# Reading a nanobody interface, one mutant at a time

Today's target is the PsiF repeat-containing protein from Pseudogulbenkiania; the chain shown may be just one domain of it. The binder is a nanobody, numbered sequentially along its chain. Every structure here is a computer model, and every verdict on binding is read from those models, not from an experiment.

Target sequence: MRQKHGLSGLCALLLAASVGAQPWQAGPDNTPGWKMMTPEERSEHIKTMHSFTSLESCQAYLKQHRDQMQQRAKSRHMRSLGRMRHDPCQQMKAMGQFKPAP

Starting binder sequence: QVQLVESGGGLVQAGDSLRLSCAASGRTFSDHAMGWFRQALGKEREFVAVISGLFGYTYYTDSVKGRFTISRDNAKNTVYLQMNSLKPEDTAVYYCARYKGVIGSGDYYRGGYDYWGQGTQVTVSS

Modelled complex:
């Protein structure tokens, strides 16, 4: 019925949206220092991760973030951060979720 | 509505240090990256430094790396620019600005700022 009127794009658009890429999600397995971050800090990190346009810029940010979280762990007399189970920048690349360059 | 007020400028000699302050009014200061720009007489305003909201990650133009340090105190709604080893080339009006975007977009060096201060003059004599 809706398809009878010139191949209504409405159904096609809905299907494209629903095939859906699940957005990349931050969590303890892919975020250095997750347990030491407040909810507000987690939110800022998530927004930042979704804003990158390239692997290189993501990796530069992640290095600063890991370094700061290692400093935080040291100041709290905790063990140094180990390797993350998943690299979040590689996850974003693999999922095709970097934004287009301006 | 947000207001940004710079202070701490002045006349100094080459090699001296100055610390600029930028007091912000309003709520949600920590939600925004904050930047410093400068404009020398007869030149376009240029990016100096930016600091992210909660984590305080910093990015600098090349000519000031190692000499200038941007910092923030979110409890006081204030951002600072510590300027060491000043050169005559650093002479400019310095502006504080609030970044509207998100750092990873990479446009903080040229645009994306929604509020600006009035500026404070820094003059470095040789």
């Amino acid at each position: 019925m809706r398809q009878k009127h010139g191949l209504s794009g409405l159904c096609a658009l809905l299907l494209a949206a629903s095939v859906g890429a699940q957005p990349w999600q931050a969590g303890p397995d892919n975020t250095p220092g997750w347990k030491m971050m407040t909810p507000e800090e987690r939110s800022e990190h998530i927004k930042t991760m979704h804003s990158f346009t390239s692997l290189e810029s993501c990796q530069a940010y992640l290095k600063q973030h890991r370094d700061q979280m290692q400093q935080r762990a040291k100041s709290r007399h905790m063990r140094s951060l180990g390797r993350m189970r998943h690299d979040p920048c590689q996850q974003m690349k693999a999922m095709g979720q970097f934004k287009p360059a301006p | 509505q947000v207001q940004l007020v710079e202070s701490g400028g002045g006349l100094v000699q080459a090699g001296d240090s100055l610390r600029l302050s930028c007091a912000a009014s309003g709520r949600t200061f920590s939600d925004h990256a904050m930047g410093w720009f400068r404009q020398a007489l007869g030149k376009e305003r240029e990016f100096v430094a930016v600091i992210s909201g909660l984590f305080g990650y910093t990015y600098y133009t090349d000519s000031v790396k190692g000499r200038f340090t941007i910092s923030r105190d979110n409890a006081k709604n204030t951002v600072y620019l510590q300027m060491n080893s000043l050169k005559p080339e650093d002479t400019a009006v310095y502006y504080c600005a609030r970044y509207k975007g998100v750092i990873g977009s990479g446009d903080y060096y040229r645009g994306g700022y929604d509020y600006w201060g009035q500026g404070t003059q820094v003059t470095v004599s040789s």

Let's look at the site. It is mostly helical. Glu40, Glu41 and Glu44 form an acidic patch, with Lys47 and Ser51 further along. Tyr61, Gln64, His65, Gln68 and Met69 offer a mixed surface, part polar and part greasy.

Two binder loops do the work. In CDR2, Leu54 lies against the three glutamates, Phe55 reaches Glu41, Glu44, His45, His65, Gln68 and Met69, and Tyr57 covers Tyr61 through Gln68 while hydrogen bonding to His65. In CDR3, Val102 sits against target Lys47 and Ser51, and the backbone of Gly104 hydrogen bonds to Ser51.

After each mutation is named, pause and make your guess.

## Trial 1

We begin with p.Leu54His + p.Tyr59His in CDR2 and p.Gly104Leu in CDR3. The triple mutant is predicted to be severely damaging, so the parent sequence stays as it is. Before the change, Leu54 rests on target Glu40, Glu41 and Glu44, Tyr59 lightly meets Tyr61 and Gln64, and Gly104 holds Ser51 through its backbone. Afterwards the model cannot place the binder reliably, so there are no new contacts worth reading. Three mutations arrive together, and we cannot say which one does the harm.

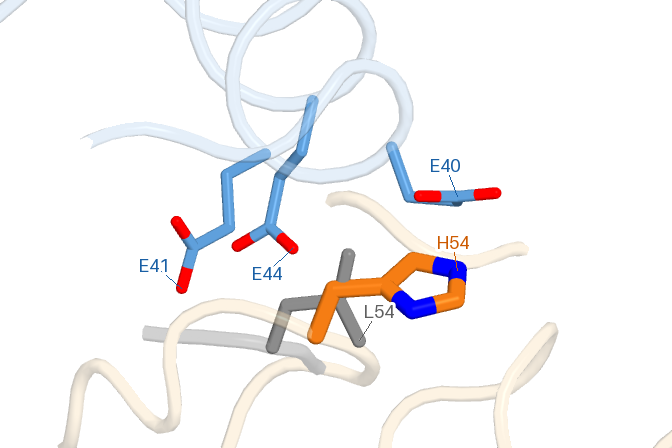
Close-up of p.Leu54His near target Glu40, Glu41 and Glu44, with the old side chain in gray, the new one in orange and the target's residues in blue. Here and below, any dashes link polar atoms that lie close in one sampled model; the discussion ignores those that don't recur across predictions.

## Trial 2

Next comes p.Asp31Ser in CDR1 + p.Val102Gly in CDR3. This mutant is predicted to be advantageous, and both mutations enter the parent sequence. Asp31 has no steady partner, and Ser31 only grazes target Lys47. Val102 gives up its side-chain contact with Lys47 and Ser51, but Gly102 gains a backbone hydrogen bond to Ser51. Elsewhere, binder Ser52 now hydrogen bonds to Glu44. A likely reason is that glycine, with no side chain, lets the loop sit closer to the polar Ser51, though the pair was never separated.

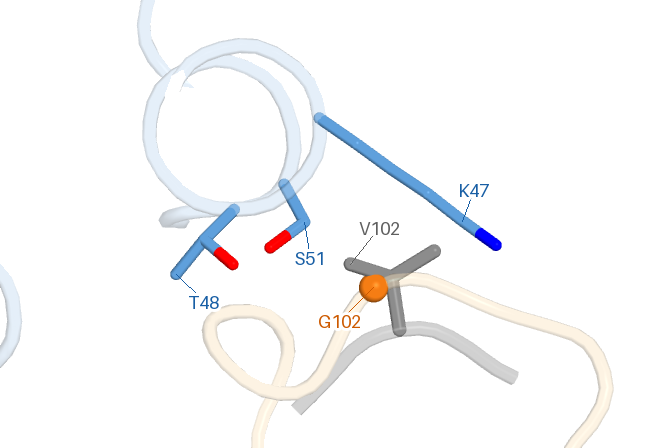
Close-up of p.Val102Gly near target Lys47, Thr48 and Ser51.

## Trial 3

Now a single mutation in CDR3, p.Ile103Thr. It is predicted to bind far more weakly, and we keep the parent sequence. On paper the residue itself does well: Ile103 only brushes target Thr48 and Ser51, while Thr103 hydrogen bonds to Thr48 and touches Glu44. But the whole pose shifts. Ser52 loses its bond to Glu44, Tyr59 loses one to Gln64, and Phe55 leaves Met37. Perhaps the polar threonine settles into a new local arrangement at the expense of CDR2.

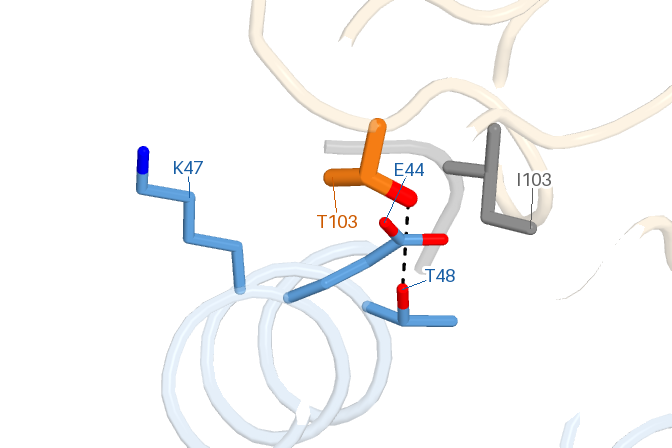
Close-up of p.Ile103Thr near target Glu44, Lys47 and Thr48, with the old binder laid onto the new pose.

## Trial 4

Here we have p.Phe55Leu + p.Gly56Lys in CDR2 and p.Ser105Gly in CDR3. Together they are predicted to be advantageous, and all three are carried forward. Phe55 spreads over seven target residues; Leu55 keeps only Glu41, Glu44 and His45, yet its backbone now bonds to Glu44 as well as Gln68. Lys56 comes lightly near Glu44, where opposite charges may help a little. Gly105 keeps the backbone bonds to Ser51 that Ser105 made. Fewer contacts with a better prediction is a puzzle the contact list doesn't solve, and no single mutation earns the credit.

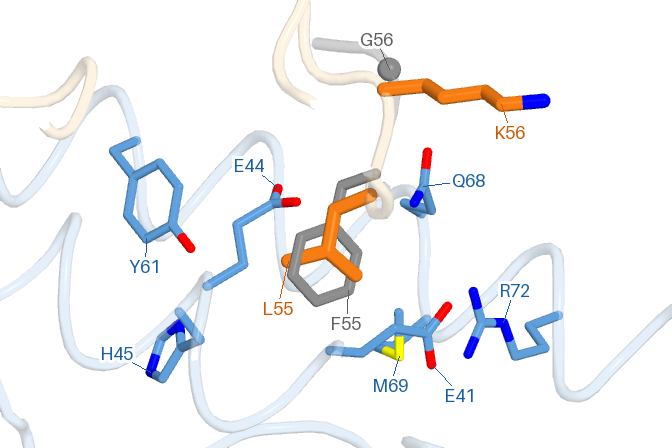
Close-up of p.Phe55Leu and p.Gly56Lys near target Glu41, Glu44, His45, Tyr61, Gln68, Met69 and Arg72.

## Trial 5

The next mutant is p.Leu54Ile in CDR2 + p.Gly102Asp + p.Gly104Pro in CDR3. It is predicted to be damaging, and the parent sequence stands. Ile54 reproduces the contacts of Leu54 with Glu40, Glu41 and Glu44. Asp102 forms a salt bridge with target Lys47, a sensible pairing of charges, but the backbone bond from position 102 to Ser51 goes. So does the one from position 104, where Pro104 has no steady contact. The likeliest reading is that one salt bridge doesn't repay two lost backbone bonds.

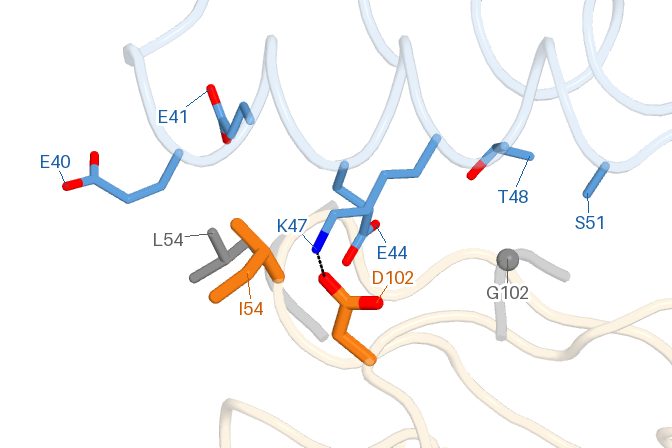
Close-up of p.Leu54Ile and p.Gly102Asp near target Glu40, Glu41, Glu44, Lys47, Thr48 and Ser51.

## Trial 6

One mutation in CDR3: p.Gly101Arg. It is predicted to bind more weakly and is not kept. Gly101 lies at the edge of target Lys47, and Arg101 makes no more of it. Meanwhile neighboring Gly102 and Gly104 both lose their backbone bonds to Ser51. Arginine and lysine are both positively charged, so repulsion may be pushing the loop away.

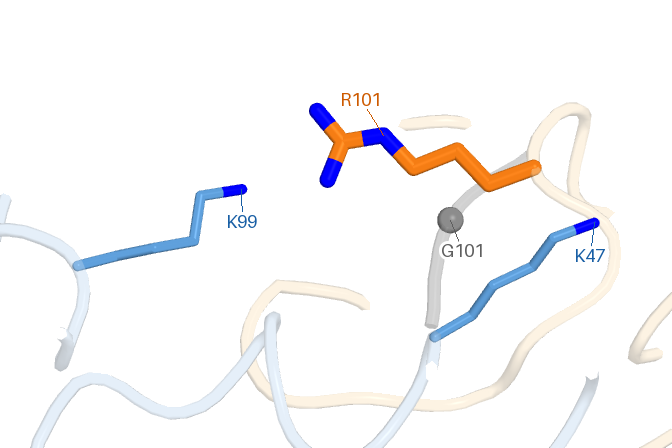
Close-up of p.Gly101Arg near target Lys47 and Lys99.

## Trial 7

Now p.Leu55Asn in CDR2 + p.Gly105Lys in CDR3. This mutant is predicted to be severely damaging, and the parent sequence is unchanged. Leu55 sits against Glu41, Glu44 and His45, and Gly105 is bonded through its backbone to Ser51. With both replaced, the model no longer settles on a trustworthy placement. Asparagine is more polar than leucine and may give up greasy contact, but Lys105 could equally be at fault.

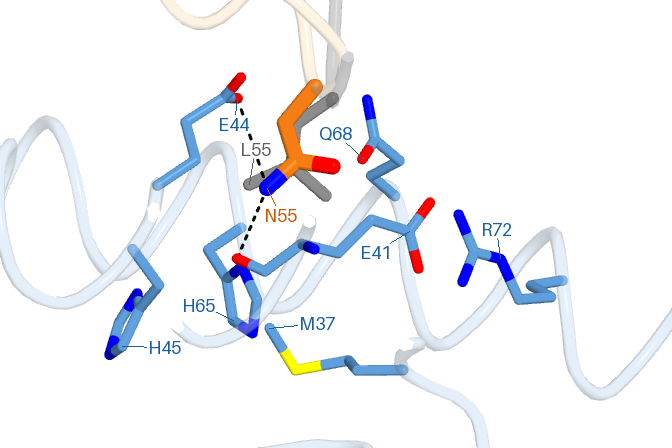
Close-up of p.Leu55Asn near target Met37, Glu41, Glu44, His45, His65, Gln68 and Arg72.

## Trial 8

A single CDR2 mutation, p.Leu54Ala. It is predicted to bind more tightly, and Ala54 joins the parent sequence. Ala54 still touches Glu40 and Glu41, and its backbone still bonds to Glu44, just as with Leu54. The one listed gain is nearby, where Tyr59 now lies against Gln64. Perhaps a small side chain is all this acidic spot needs, but the contacts explain the gain only in part.

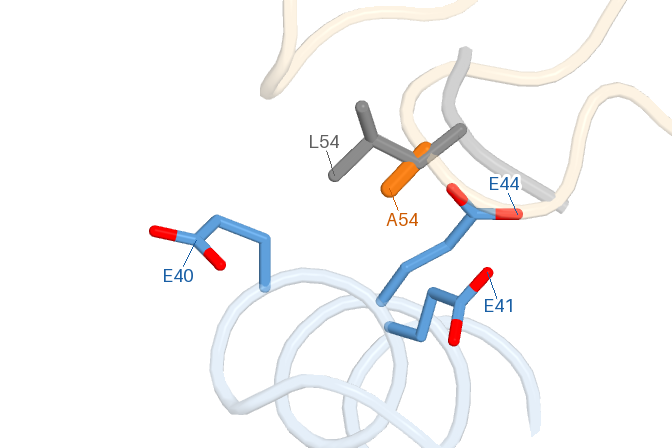
Close-up of p.Leu54Ala near target Glu40, Glu41 and Glu44.

## Trial 9

Next, p.Leu55Ile in CDR2 + p.Gly104Leu in CDR3. The pair is predicted to be severely damaging, so we stay with the parent sequence. Leu55 now reaches His65 as well as Glu41, Glu44 and His45, and Gly104 holds Ser51 by its backbone. In the mutant, neither contact set can be read, because the predicted placement is unreliable. Isoleucine is as greasy as leucine, so polarity cannot be the problem; from this trial alone, the culprit stays open.

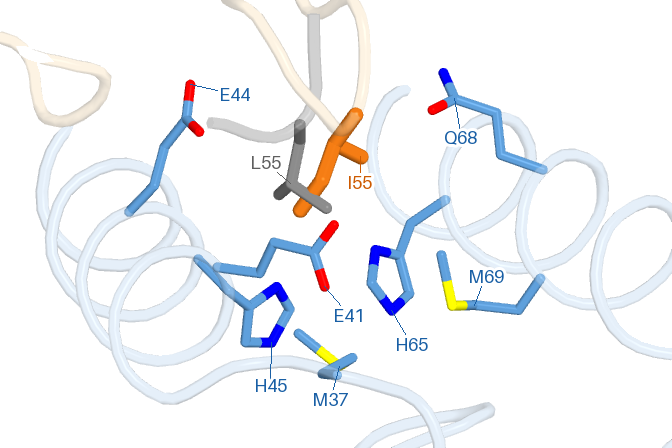
Close-up of p.Leu55Ile near target Met37, Glu41, Glu44, His45, His65, Gln68 and Met69.

## Trial 10

Three mutations: p.Ser52Asn + p.Leu55Ala in CDR2, and p.Gly101Asp in CDR3. The mutant is predicted to bind far more weakly, and none is kept. In the parent sequence, Ser52 hydrogen bonds to Glu44, Leu55 covers four target residues, and Gly101 skims Lys47. The mutant gives no dependable pose. Alanine offers less greasy surface than leucine, which may contribute, but the three effects are tangled.

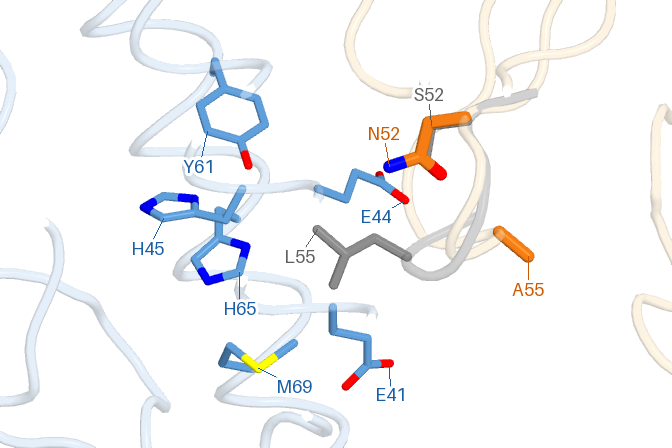
Close-up of p.Ser52Asn and p.Leu55Ala near target Glu41, Glu44, His45, Tyr61, His65 and Met69, with the mutant laid onto the parent's pose.

## Trial 11

Now p.Ala54Lys in CDR2 + p.Gly102Leu in CDR3. It is predicted to be damaging, and the parent sequence holds. Lys54 touches all three glutamates, a natural match of charge, and Leu102 lies against Lys47 and Ser51. The costs are in the backbone: position 102 loses its bond to Ser51, Lys100 its bond to target Lys47, and Gly105 one of its bonds to Ser51. Those losses plausibly outweigh the added side-chain contact.

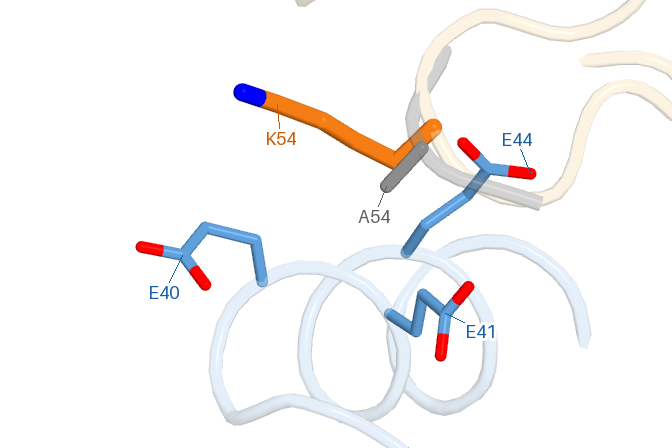
Close-up of p.Ala54Lys near target Glu40, Glu41 and Glu44.

## Trial 12

Here p.Gly104Leu, seen before only in company, stands alone. It is predicted to be severely damaging, and Gly104 remains. Leu104 merely skirts Ser51, and the backbone bonds from positions 100, 102 and 104 disappear, along with part of Gly105's hold on Ser51. Leucine's bulk probably forces the loop away. This mutation is harmful enough by itself to account for trial 9, though Ile55 isn't thereby cleared.

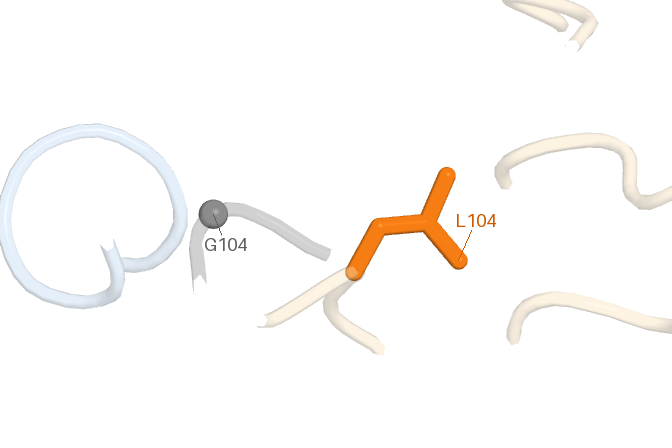
Close-up of p.Gly104Leu, with the old binder laid onto the new pose and no target residue close enough to be drawn.

## Trial 13

Next, p.Leu55Val + p.Tyr59Trp in CDR2 and p.Gly102Leu in CDR3. The mutant is predicted to bind far more weakly and is set aside. Val55 loses His45 and His65, though its backbone picks up Gln68. Trp59 has no steady contact, where Tyr59 both touches and hydrogen bonds to Gln64. Leu102 again trades its backbone bond for side-chain contact. Valine's smaller size may explain its shorter reach, but the blame is shared among three.

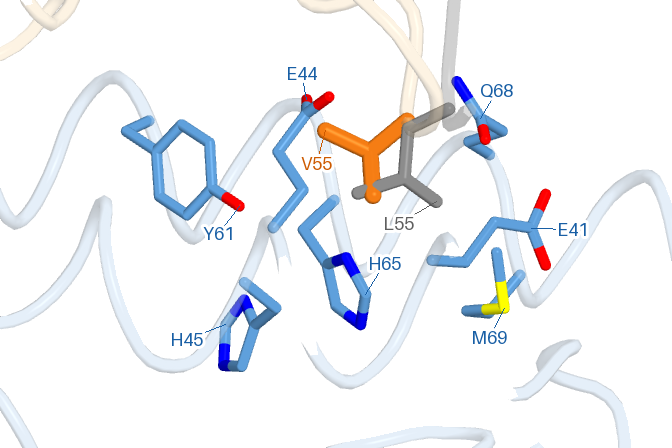
Close-up of p.Leu55Val near target Glu41, Glu44, His45, Tyr61, His65, Gln68 and Met69.

## Trial 14

Two neighbors in CDR3: p.Ile103Val + p.Gly104Ile. They are predicted to be severely damaging, and the parent sequence is kept. Val103 gains contact with Lys47 and Thr48, but Ile104 just grazes Thr48 and Ser51, and the backbone bonds from 100, 102 and 104 vanish. That is the pattern of Leu104, so bulk at 104 is the likely cause.

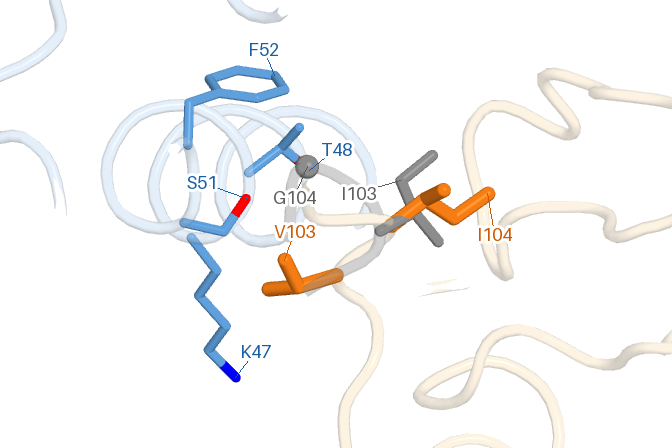
Close-up of p.Ile103Val and p.Gly104Ile near target Lys47, Thr48, Ser51 and Phe52.

## Trial 15

Now p.Tyr57Ser in CDR2 + p.Gly102Ala in CDR3. This mutant is predicted to be damaging, and neither mutation is adopted. Tyr57 covers Tyr61, Gln64, His65 and Gln68 and bonds to His65; Ser57 only skims the first two. Ala102 loses the backbone bond to Ser51. Serine lacks tyrosine's large aromatic ring, which probably costs contact, but the share due to each mutation is unknown.

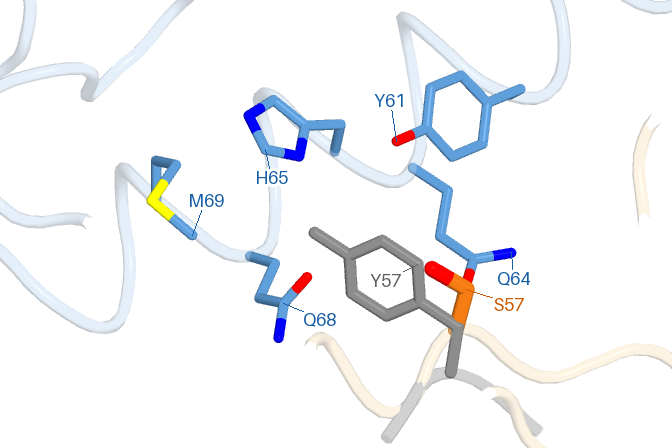
Close-up of p.Tyr57Ser near target Tyr61, Gln64, His65, Gln68 and Met69.

## Trial 16

Finally p.Thr58Ser in CDR2. It is predicted to be tolerated, with essentially no change, so Thr58 stays. Both residues make the same faint contact with Gln64, and both are small and hydroxyl-bearing, which fits the flat result.

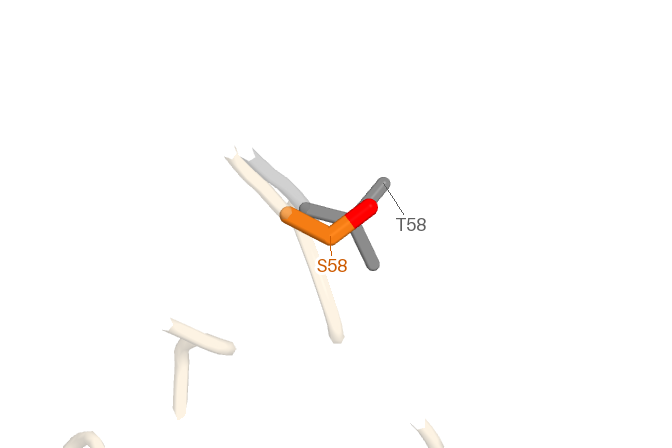
Close-up of p.Thr58Ser, with no target residue close enough to be drawn.

## The best design, and what this target wants

The best design is the parent sequence as it stood after trial 8. It carries p.Asp31Ser + p.Leu54Ala + p.Phe55Leu + p.Gly56Lys + p.Val102Gly + p.Ser105Gly, and is predicted to bind far more tightly than the start.

Final binder sequence: QVQLVESGGGLVQAGDSLRLSCAASGRTFSSHAMGWFRQALGKEREFVAVISGALKYTYYTDSVKGRFTISRDNAKNTVYLQMNSLKPEDTAVYYCARYKGGIGGGDYYRGGYDYWGQGTQVTVSS

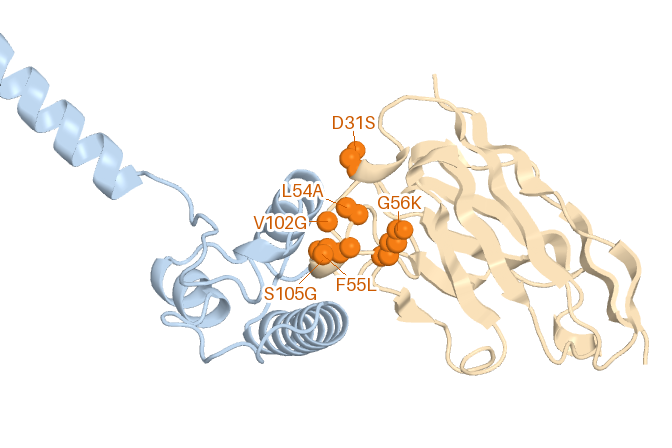
The whole final complex, with the target in pale blue, the binder in pale orange and the side chains that differ from the start as orange spheres.

So what do the predictions favor? In CDR3, a lean loop against Ser51. Keep glycine at 104: leucine alone is severely damaging, and proline and isoleucine fail in company. Glycine also looks best at 102, where aspartate, leucine and alanine all lose the backbone bond, though always alongside other mutations. Glycine at 105 sits well, and arginine at 101 does not. Keep isoleucine at 103, since threonine shifts the pose.

In CDR2, put a small alanine at 54, against the glutamates. Leucine at 55 is the best residue seen, but its rivals were never tested alone. Tyrosines at 57 and 59 suit the stretch from Tyr61 to Gln68, with the same caution, and Ser52 offers a bond to Glu44.

Above all, be wary of buying a side-chain contact, even a salt bridge to Lys47, with the backbone bonds to Ser51. In these models, that trade never pays.